Mutating a nanobody against a Nocardioides DUF6318 domain-containing protein

Target, the DUF6318 domain-containing protein from Nocardioides: MRRHLAYAAALLLALTACSGDDPEPKVADPTPSASPSPSESAAPAKEEWEKKTDDGAVAFVEHWVDVFNKARSGGDTEELSRLSSPDCETCSNFMKLIDQIYGAGGSVETKGWRVAQFGEPLNSPAAESVLPISVDQAPQILRKTADSKPQRNSGGRAGFIAFIAWNSGRWQMTRLDITE

Starting nanobody, numbered sequentially along the chain: QVQLQESGGGLVQAGGSLRLSCAASGGISSINRMAWFRQAPGKAREFAAGISVDFDVTDYEDSVKGRFTISRDNAKNTMYLQMNSLKPEDTAVYYCAARKENYLFGPPRRGSYDYWGKGTQVTVSS

The two are predicted to dock like this:
Amino acid sequence: MRRHLAYAAALLLALTACSGDDPEPKVADPTPSASPSPSESAAPAKEEWEKKTDDGAVAFVEHWVDVFNKARSGGDTEELSRLSSPDCETCSNFMKLIDQIYGAGGSVETKGWRVAQFGEPLNSPAAESVLPISVDQAPQILRKTADSKPQRNSGGRAGFIAFIAWNSGRWQMTRLDITE
Amino acid sequence: QVQLQESGGGLVQAGGSLRLSCAASGGISSINRMAWFRQAPGKAREFAAGISVDFDVTDYEDSVKGRFTISRDNAKNTMYLQMNSLKPEDTAVYYCAARKENYLFGPPRRGSYDYWGKGTQVTVSS
């Protein structure tokens, strides 16, 4: 199943005065004024992963994995850091590894992780969700420095438990544990 | 295949220092991470410190931060734990553990460790 990143512009306001004809005056609720057609800002609709819902929690874990894959392939951990709690030790260590590899002129080549399956959620997404996941991990080619011989690591399927929390209007990964 | 041998444990007075060693042998080319765990009397085994084999990425349990230093000599395939300012609460059996090949980006403290040493006793007297 594919996630849909639904984009919908928010609409819309309008006020209109139908003056000039004055039947019996107020059968219908009067329309507010003609021109509060503001430039209602076309603020983008929230992405699914930005919503405090069960579907939003699932979408956030997938988004976090996508951002992790991007950080791994590009060496820029800033976006992943924004999606991760400072208390997430796994998150912090992944970012340290990426920073160290790319800071030494190395690289990571991989198709990355893909969430293959979500298990039954262990919590409702009120303030925290606990989502068992199954991850397909692609093989990886590592260069420790610009001059290093490539080192290949195997891929495979692994189980994790993702702990995410809704804080200050957004999800963050707070803990990521391997299971089996 | 991989074998881990701890050494350097012993009896030390509070405030003293010890250096533990863990020599790895066998099929070590697949090892990506090593760690020290400890088990105090009557308690569960707990993570103390970990190190990435190929990178200078270390991680410490809060109660040992600033006092313990993990390091590795890649040429000797040996991990060390320098333990300074020891307290009686540090009394435990210290175990070396290693994760074999898997995905470079695994959990740094917990998760499965594939190989374990037999442990070395550290006793800190008051």

All structures and binding changes here are computed predictions, and none has been measured.

With N102D, binding is expected to increase relative to the starting nanobody. In CDR3, Asn102 only grazes the target's Asn153 and Ser154, whereas Asp102 makes a backbone hydrogen bond to Asn153. The binder's Phe105 also gains contact with the target's Ile101, Val108 and Gln140, so the benefit may come from a better-seated loop. This design becomes the current lead.

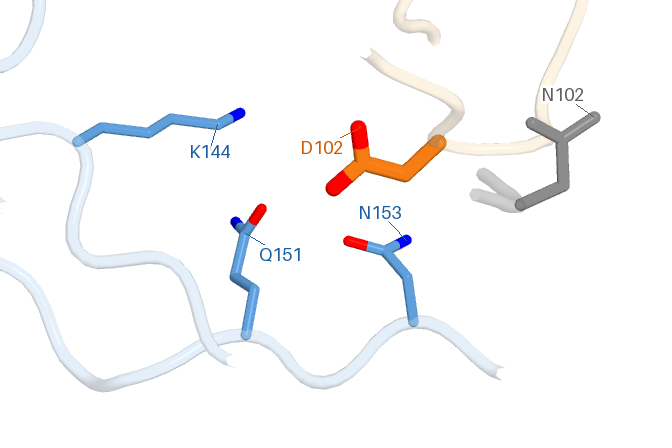
N102D near target Lys144, Gln151 and Asn153, with the old binder laid onto the new pose (old side chain gray, new orange, target residues blue). Dashes in these pictures mark polar contacts in a single prediction; the text goes by what most predictions agree on, which may be fewer bonds.

The F55Y+G106F design's predicted engagement with the target intensifies. In CDR2, Tyr55 keeps the old phenylalanine's contacts with the target's helical Leu97, Gln100 and Ile101, but loses Lys144, which now hydrogen bonds to the binder's Asn32. In CDR3, Gly106 merely brushes the target's Phe94, while Phe106 lies against Trp113, Gln137 and Gly156 through Ala158. Covering that surface with a ring plausibly helps, though the mutations are not tested separately. Both carry forward.

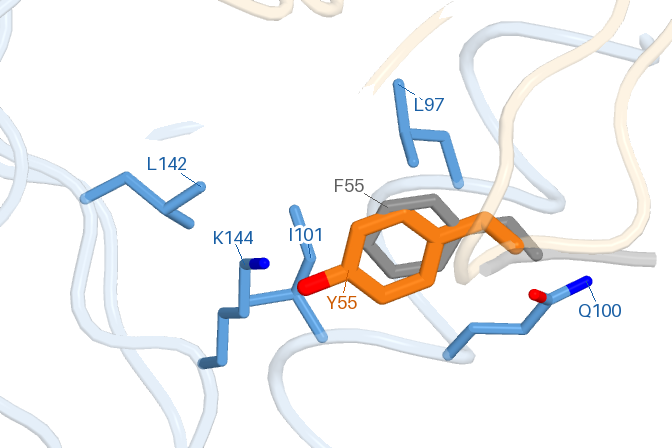
F55Y with target Leu97, Gln100, Ile101, Leu142 and Lys144.

Consider E101R, which is predicted to worsen binding sharply. Glu101 in CDR3 lightly touches the target's Arg152 and Asn153, and Arg101 only skims Asn153. The binder's Phe106 trades target Arg157 for Ile178. A positive charge near the target's Arg152 could be unwelcome in this pose, but the contacts do not explain so large a loss. The lead stands.

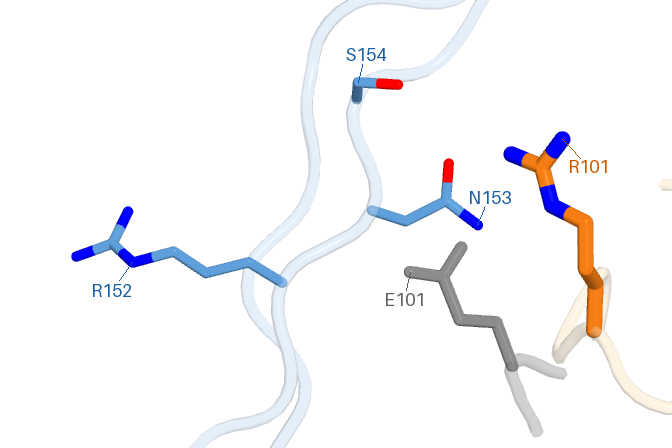
E101R with target Arg152, Asn153 and Ser154.

Introducing D54N+F106T leaves predicted affinity about unchanged. The salt bridge from Asp54 in CDR2 to the target's Lys144 becomes a hydrogen bond from Asn54. Thr106 gives up the ring's broad contact and only grazes the target's Phe94, Gln137 and Ile178. The binder's Asp102 regains its backbone bond to target Asn153, perhaps compensating. Neither the salt bridge nor the ring looks indispensable here, but the mutations are not kept.

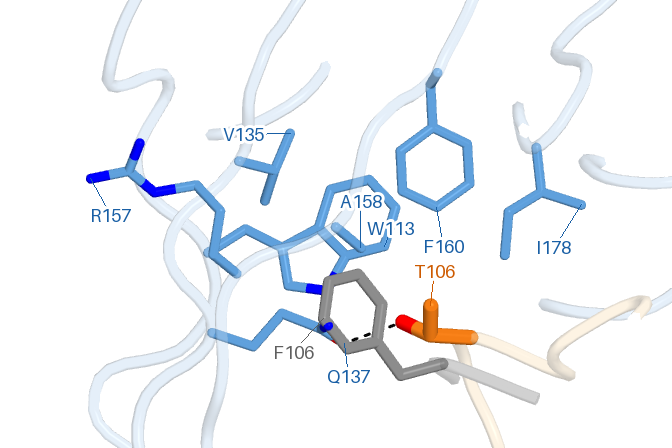
F106T with target Trp113, Val135, Gln137, Arg157, Ala158, Phe160 and Ile178.

With R109F, binding is expected to fall far below the current lead. Arg109 in CDR3 rests against the target's Ile178, whereas Phe109 finds no lasting contact, although a ring might seem suited to isoleucine. The binder's Asp59 also comes close to the target's Glu89, a pairing of like charges. A long, flexible cation seems to fit this pose better, and arginine stays.

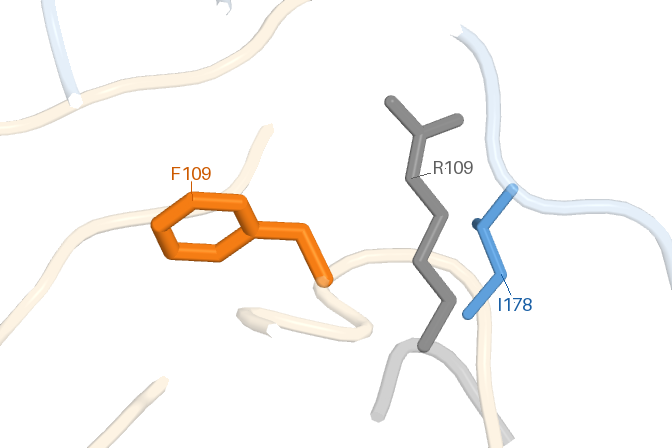
R109F with target Ile178.

The Y55F+E101R+Y103R design's modelled engagement intensifies greatly. The pose shifts, and the restored Phe55 touches the target's Lys144 again alongside Leu97, Gln100 and Ile101. Arg101 now lies along the target's Gln151 and makes a backbone hydrogen bond to Asn153, where glutamate had only glancing contact. Tyr103 had leaned on Asn153, and Arg103 has no steady partner. In CDR2, Asp59 gains a hydrogen bond to target Asn93, despite nearing Glu89.

Since E101R alone is predicted to be harmful, its effect evidently depends on its companions. Removing Tyr103 may free room around target Asn153, but no single mutation can take the credit. This design becomes the current lead.

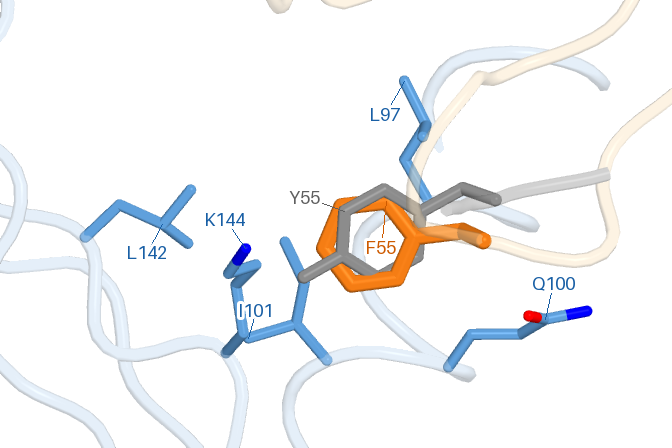
Y55F with target Leu97, Gln100, Ile101, Leu142 and Lys144.

Consider D59K, which is predicted to weaken binding greatly. Asp59 sits near the target's Glu89, so lysine might look like a way to turn repulsion into attraction. However, aspartate also touches and hydrogen bonds to the target's Asn93, and the lysine design has no reliable docking arrangement. The short acceptor may matter more than the charge mismatch. Asp59 is retained.

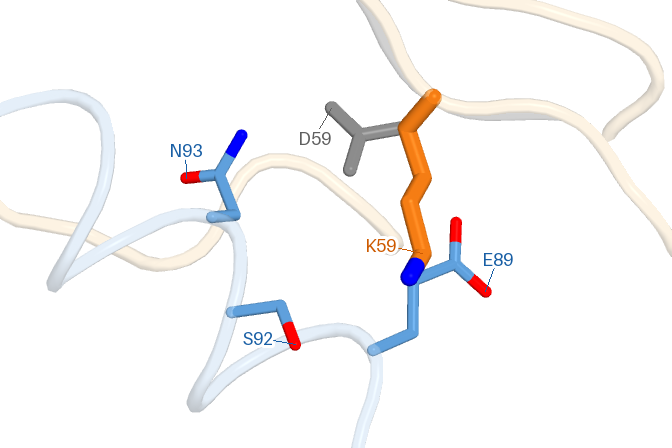
D59K laid onto the earlier design's pose, with target Glu89, Ser92 and Asn93.

Introducing K100E+P107L+G111S into CDR3 lowers predicted affinity substantially. Position 100 has no steady target contact with either charge. Pro107 nestles among the target's Thr90, Phe160, Asp177 and Ile178, while Leu107 only brushes Phe94 and Ile178. Ser111 keeps glycine's faint touch on target Ile178 but loses Glu180. The binder moves, and its Val57 leaves the target's Lys96 and Leu97. Proline's lost contacts are the most visible change, though any of the mutations could contribute. None is kept.

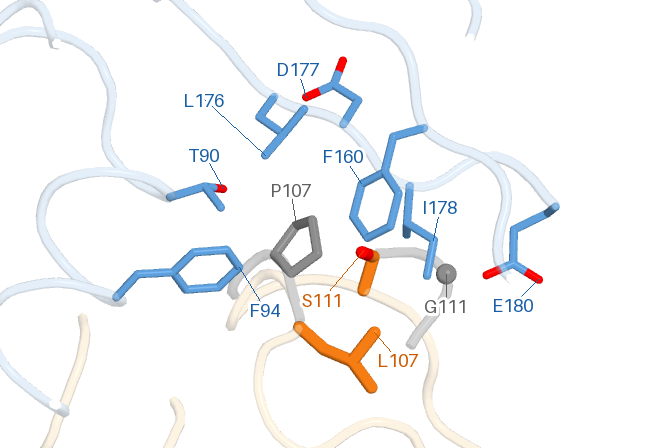
P107L and G111S with target Thr90, Phe94, Phe160, Leu176, Asp177, Ile178 and Glu180.

With R101E+D102N+F106G, binding is expected to drop well below the current lead. These reversions leave only Arg103 differing from the start. Glu101 loses arginine's contact with target Gln151 and its bond to Asn153. Asn102 loses aspartate's hydrogen bond to the target's Ser154 backbone, and Gly106 vacates the patch formed by Gln137, Ala158, Phe160 and Ile178. The three replaced residues appear to matter as a group, and Y103R alone does not reproduce the lead's advantage. The lead is unchanged.

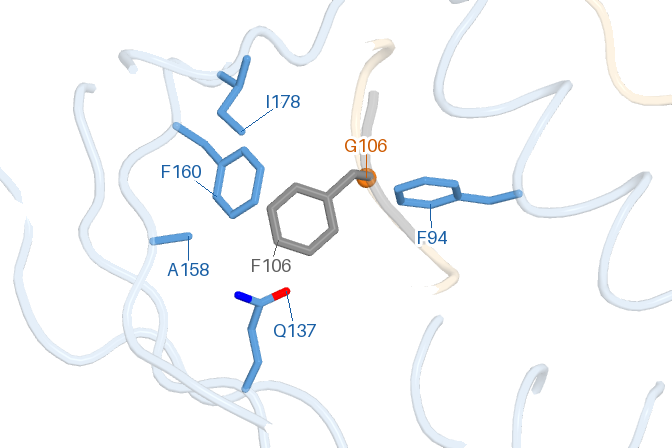
F106G with target Phe94, Gln137, Ala158, Phe160 and Ile178.

The R109F+S112G design's predicted engagement fades markedly. In the current lead, Arg109 forms a salt bridge with the target's Glu89, which phenylalanine cannot do, and Phe109 settles against Asn93 instead. Position 112 only skims the target near Ile178 as either residue. The pose changes, and the binder's Arg101 loses target Gln151 and its bond to Asn153. The missing charge pair may contribute, and both mutations are dropped.

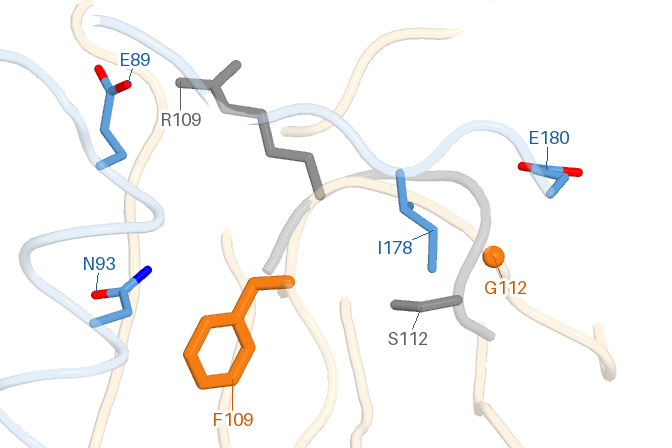
R109F and S112G with target Glu89, Asn93, Ile178 and Glu180.

Consider R99G+P107L+R109F, which is predicted to leave binding about level. Position 99 in CDR3 has no steady target contact before or after. Leu107 gives up proline's close fit, and Phe109 loses the salt bridge to target Glu89, only grazing Asn93. In a shifted pose, the binder's Arg103 forms a backbone-to-backbone hydrogen bond with target Gly155, and its Leu104 reaches Gln137. Glycine may let the loop find another fit, but the contacts do not clearly explain the tie. The lead stays.

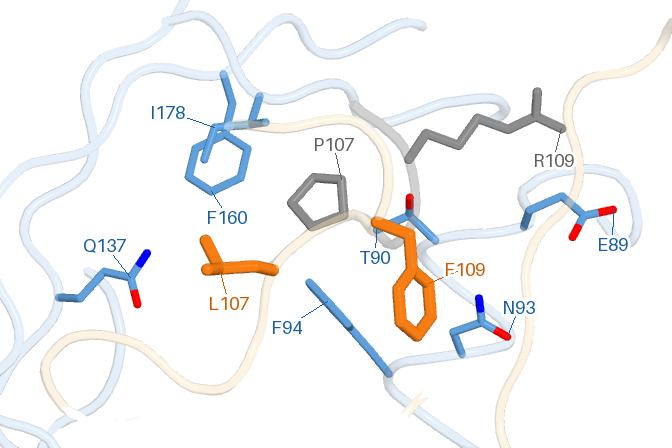
P107L and R109F with target Glu89, Thr90, Asn93, Phe94, Gln137, Phe160 and Ile178.

Introducing R99G+P107L cuts predicted affinity steeply. No dependable pose emerges, so new contacts cannot be assigned. Arg99 has no steady target contact to lose, whereas Pro107 sits against the target's Thr90, Phe160, Asp177 and Ile178. Gly99 does not make up for Leu107 while Arg109 is present, and the design is set aside.

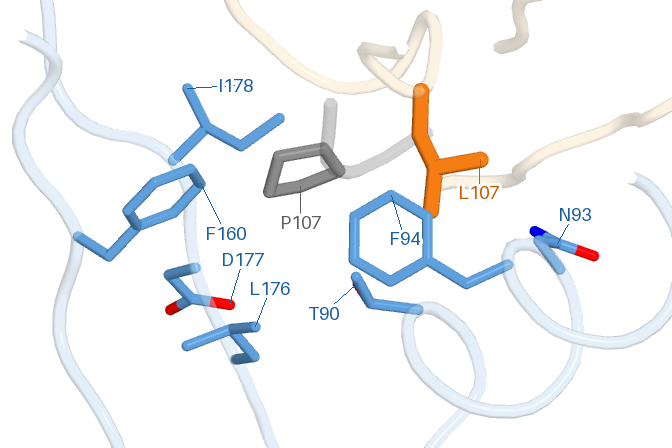
P107L with target Thr90, Asn93, Phe94, Phe160, Leu176, Asp177 and Ile178.

With P107L+G111S, binding is expected to decrease greatly relative to the current lead. Again the placement is too uncertain to interpret. The mutations remove a well-seated proline and a glycine that skims the target's Ile178 and Glu180, and both residues could help shape the loop. The earlier predicted loss with this pair therefore does not require K100E. Neither mutation is kept.

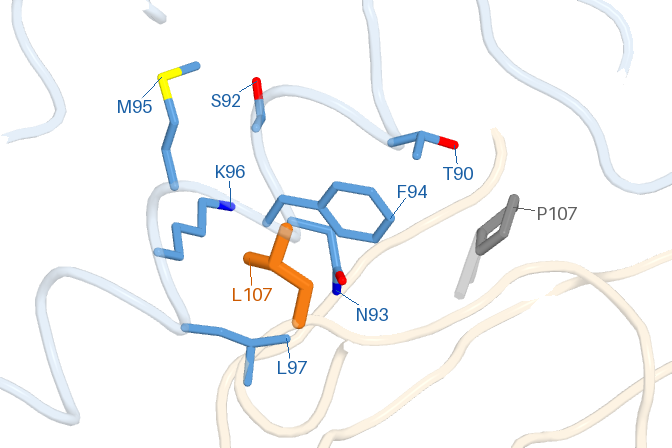
P107L laid onto the earlier design's pose, with target Thr90 and Ser92 through Leu97.

The P107L design's predicted engagement fades sharply. Leucine makes only light contact with the target's Phe94, Phe160 and Ile178, losing Thr90 and Asp177. The binder shifts, breaking its Asp54 salt bridge to target Lys144 and its Asp56 backbone bond to Gln100. This mutation alone is thus enough for a large loss. Proline's compact ring and restricted backbone probably suit the lead's loop shape, which a larger hydrophobe does not preserve. Pro107 stays.

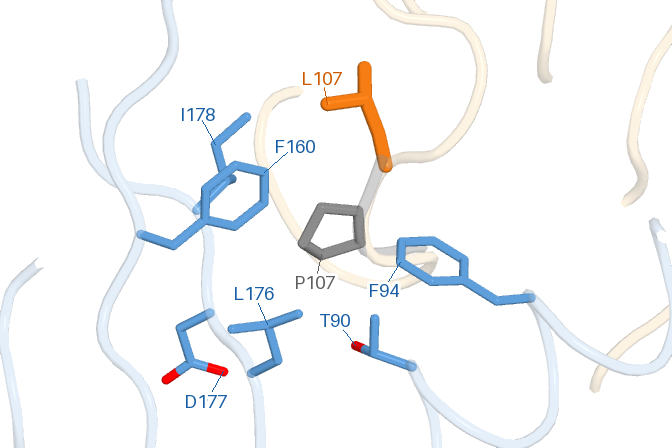
P107L with target Thr90, Phe94, Phe160, Leu176, Asp177 and Ile178.

Consider R99G+R109F, which is predicted to worsen binding considerably. Position 99 still has no steady partner, and Phe109 exchanges the salt bridge with target Glu89 for contact with Asn93. As the pose moves, the binder's Asp59 loses its hydrogen bond to Asn93 and its Leu104 leaves target Leu97. The level result for R99G+P107L+R109F therefore seems to need all three mutations together, perhaps through a different loop conformation. This pair is not adopted.

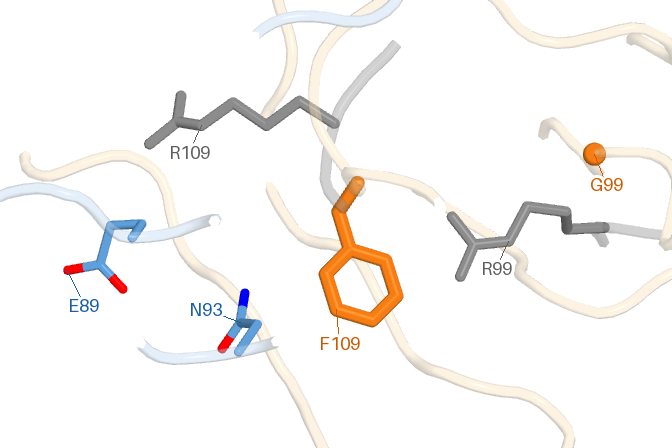
R109F and R99G with target Glu89 and Asn93.

The best design overall carries E101R+N102D+Y103R+G106F, with position 55 back to phenylalanine. It is predicted to bind far better than the start, through a confidently modelled interface.

Final nanobody: QVQLQESGGGLVQAGGSLRLSCAASGGISSINRMAWFRQAPGKAREFAAGISVDFDVTDYEDSVKGRFTISRDNAKNTMYLQMNSLKPEDTAVYYCAARKRDRLFFPPRRGSYDYWGKGTQVTVSS

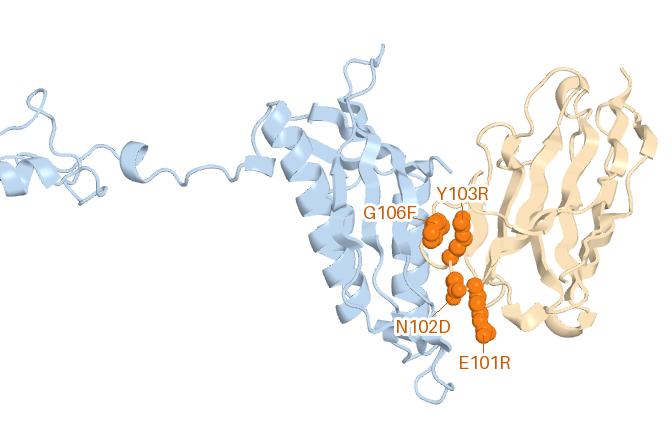
The whole final complex, with the target pale blue, the binder pale orange and side chains that differ from the start as orange spheres.

The predictions favor hydrophobic cover over the target's helices. Binder Phe55 and Val57 lie around target Leu97, Leu104 spans Leu97 and Leu142, and Phe105 meets Phe68, Arg72, Phe94, Leu97 and Ile98. Val57, Leu104 and Phe105 are never mutated, so their importance is inferred from contacts. Over the target's strands at Phe160 and Ile178, the favored design places a compact proline at 107 and an aromatic ring at 106, although threonine there is tolerated alongside D54N in an earlier lead.

Around the edges, the predictions favor polar partners: binder Asp54 or possibly asparagine for target Lys144, Asp59 for Asn93, Arg109 for Glu89, and Asp102 for Asn153 and Ser154. Arg101 is favored only in the company of Y55F+Y103R. They argue against lysine at 59, and against leucine at 107 or phenylalanine at 109, which break even only when combined with each other and Gly99. Mutations in this CDR3 are best judged in combination, because the same side chain can fare very differently when its neighbors change.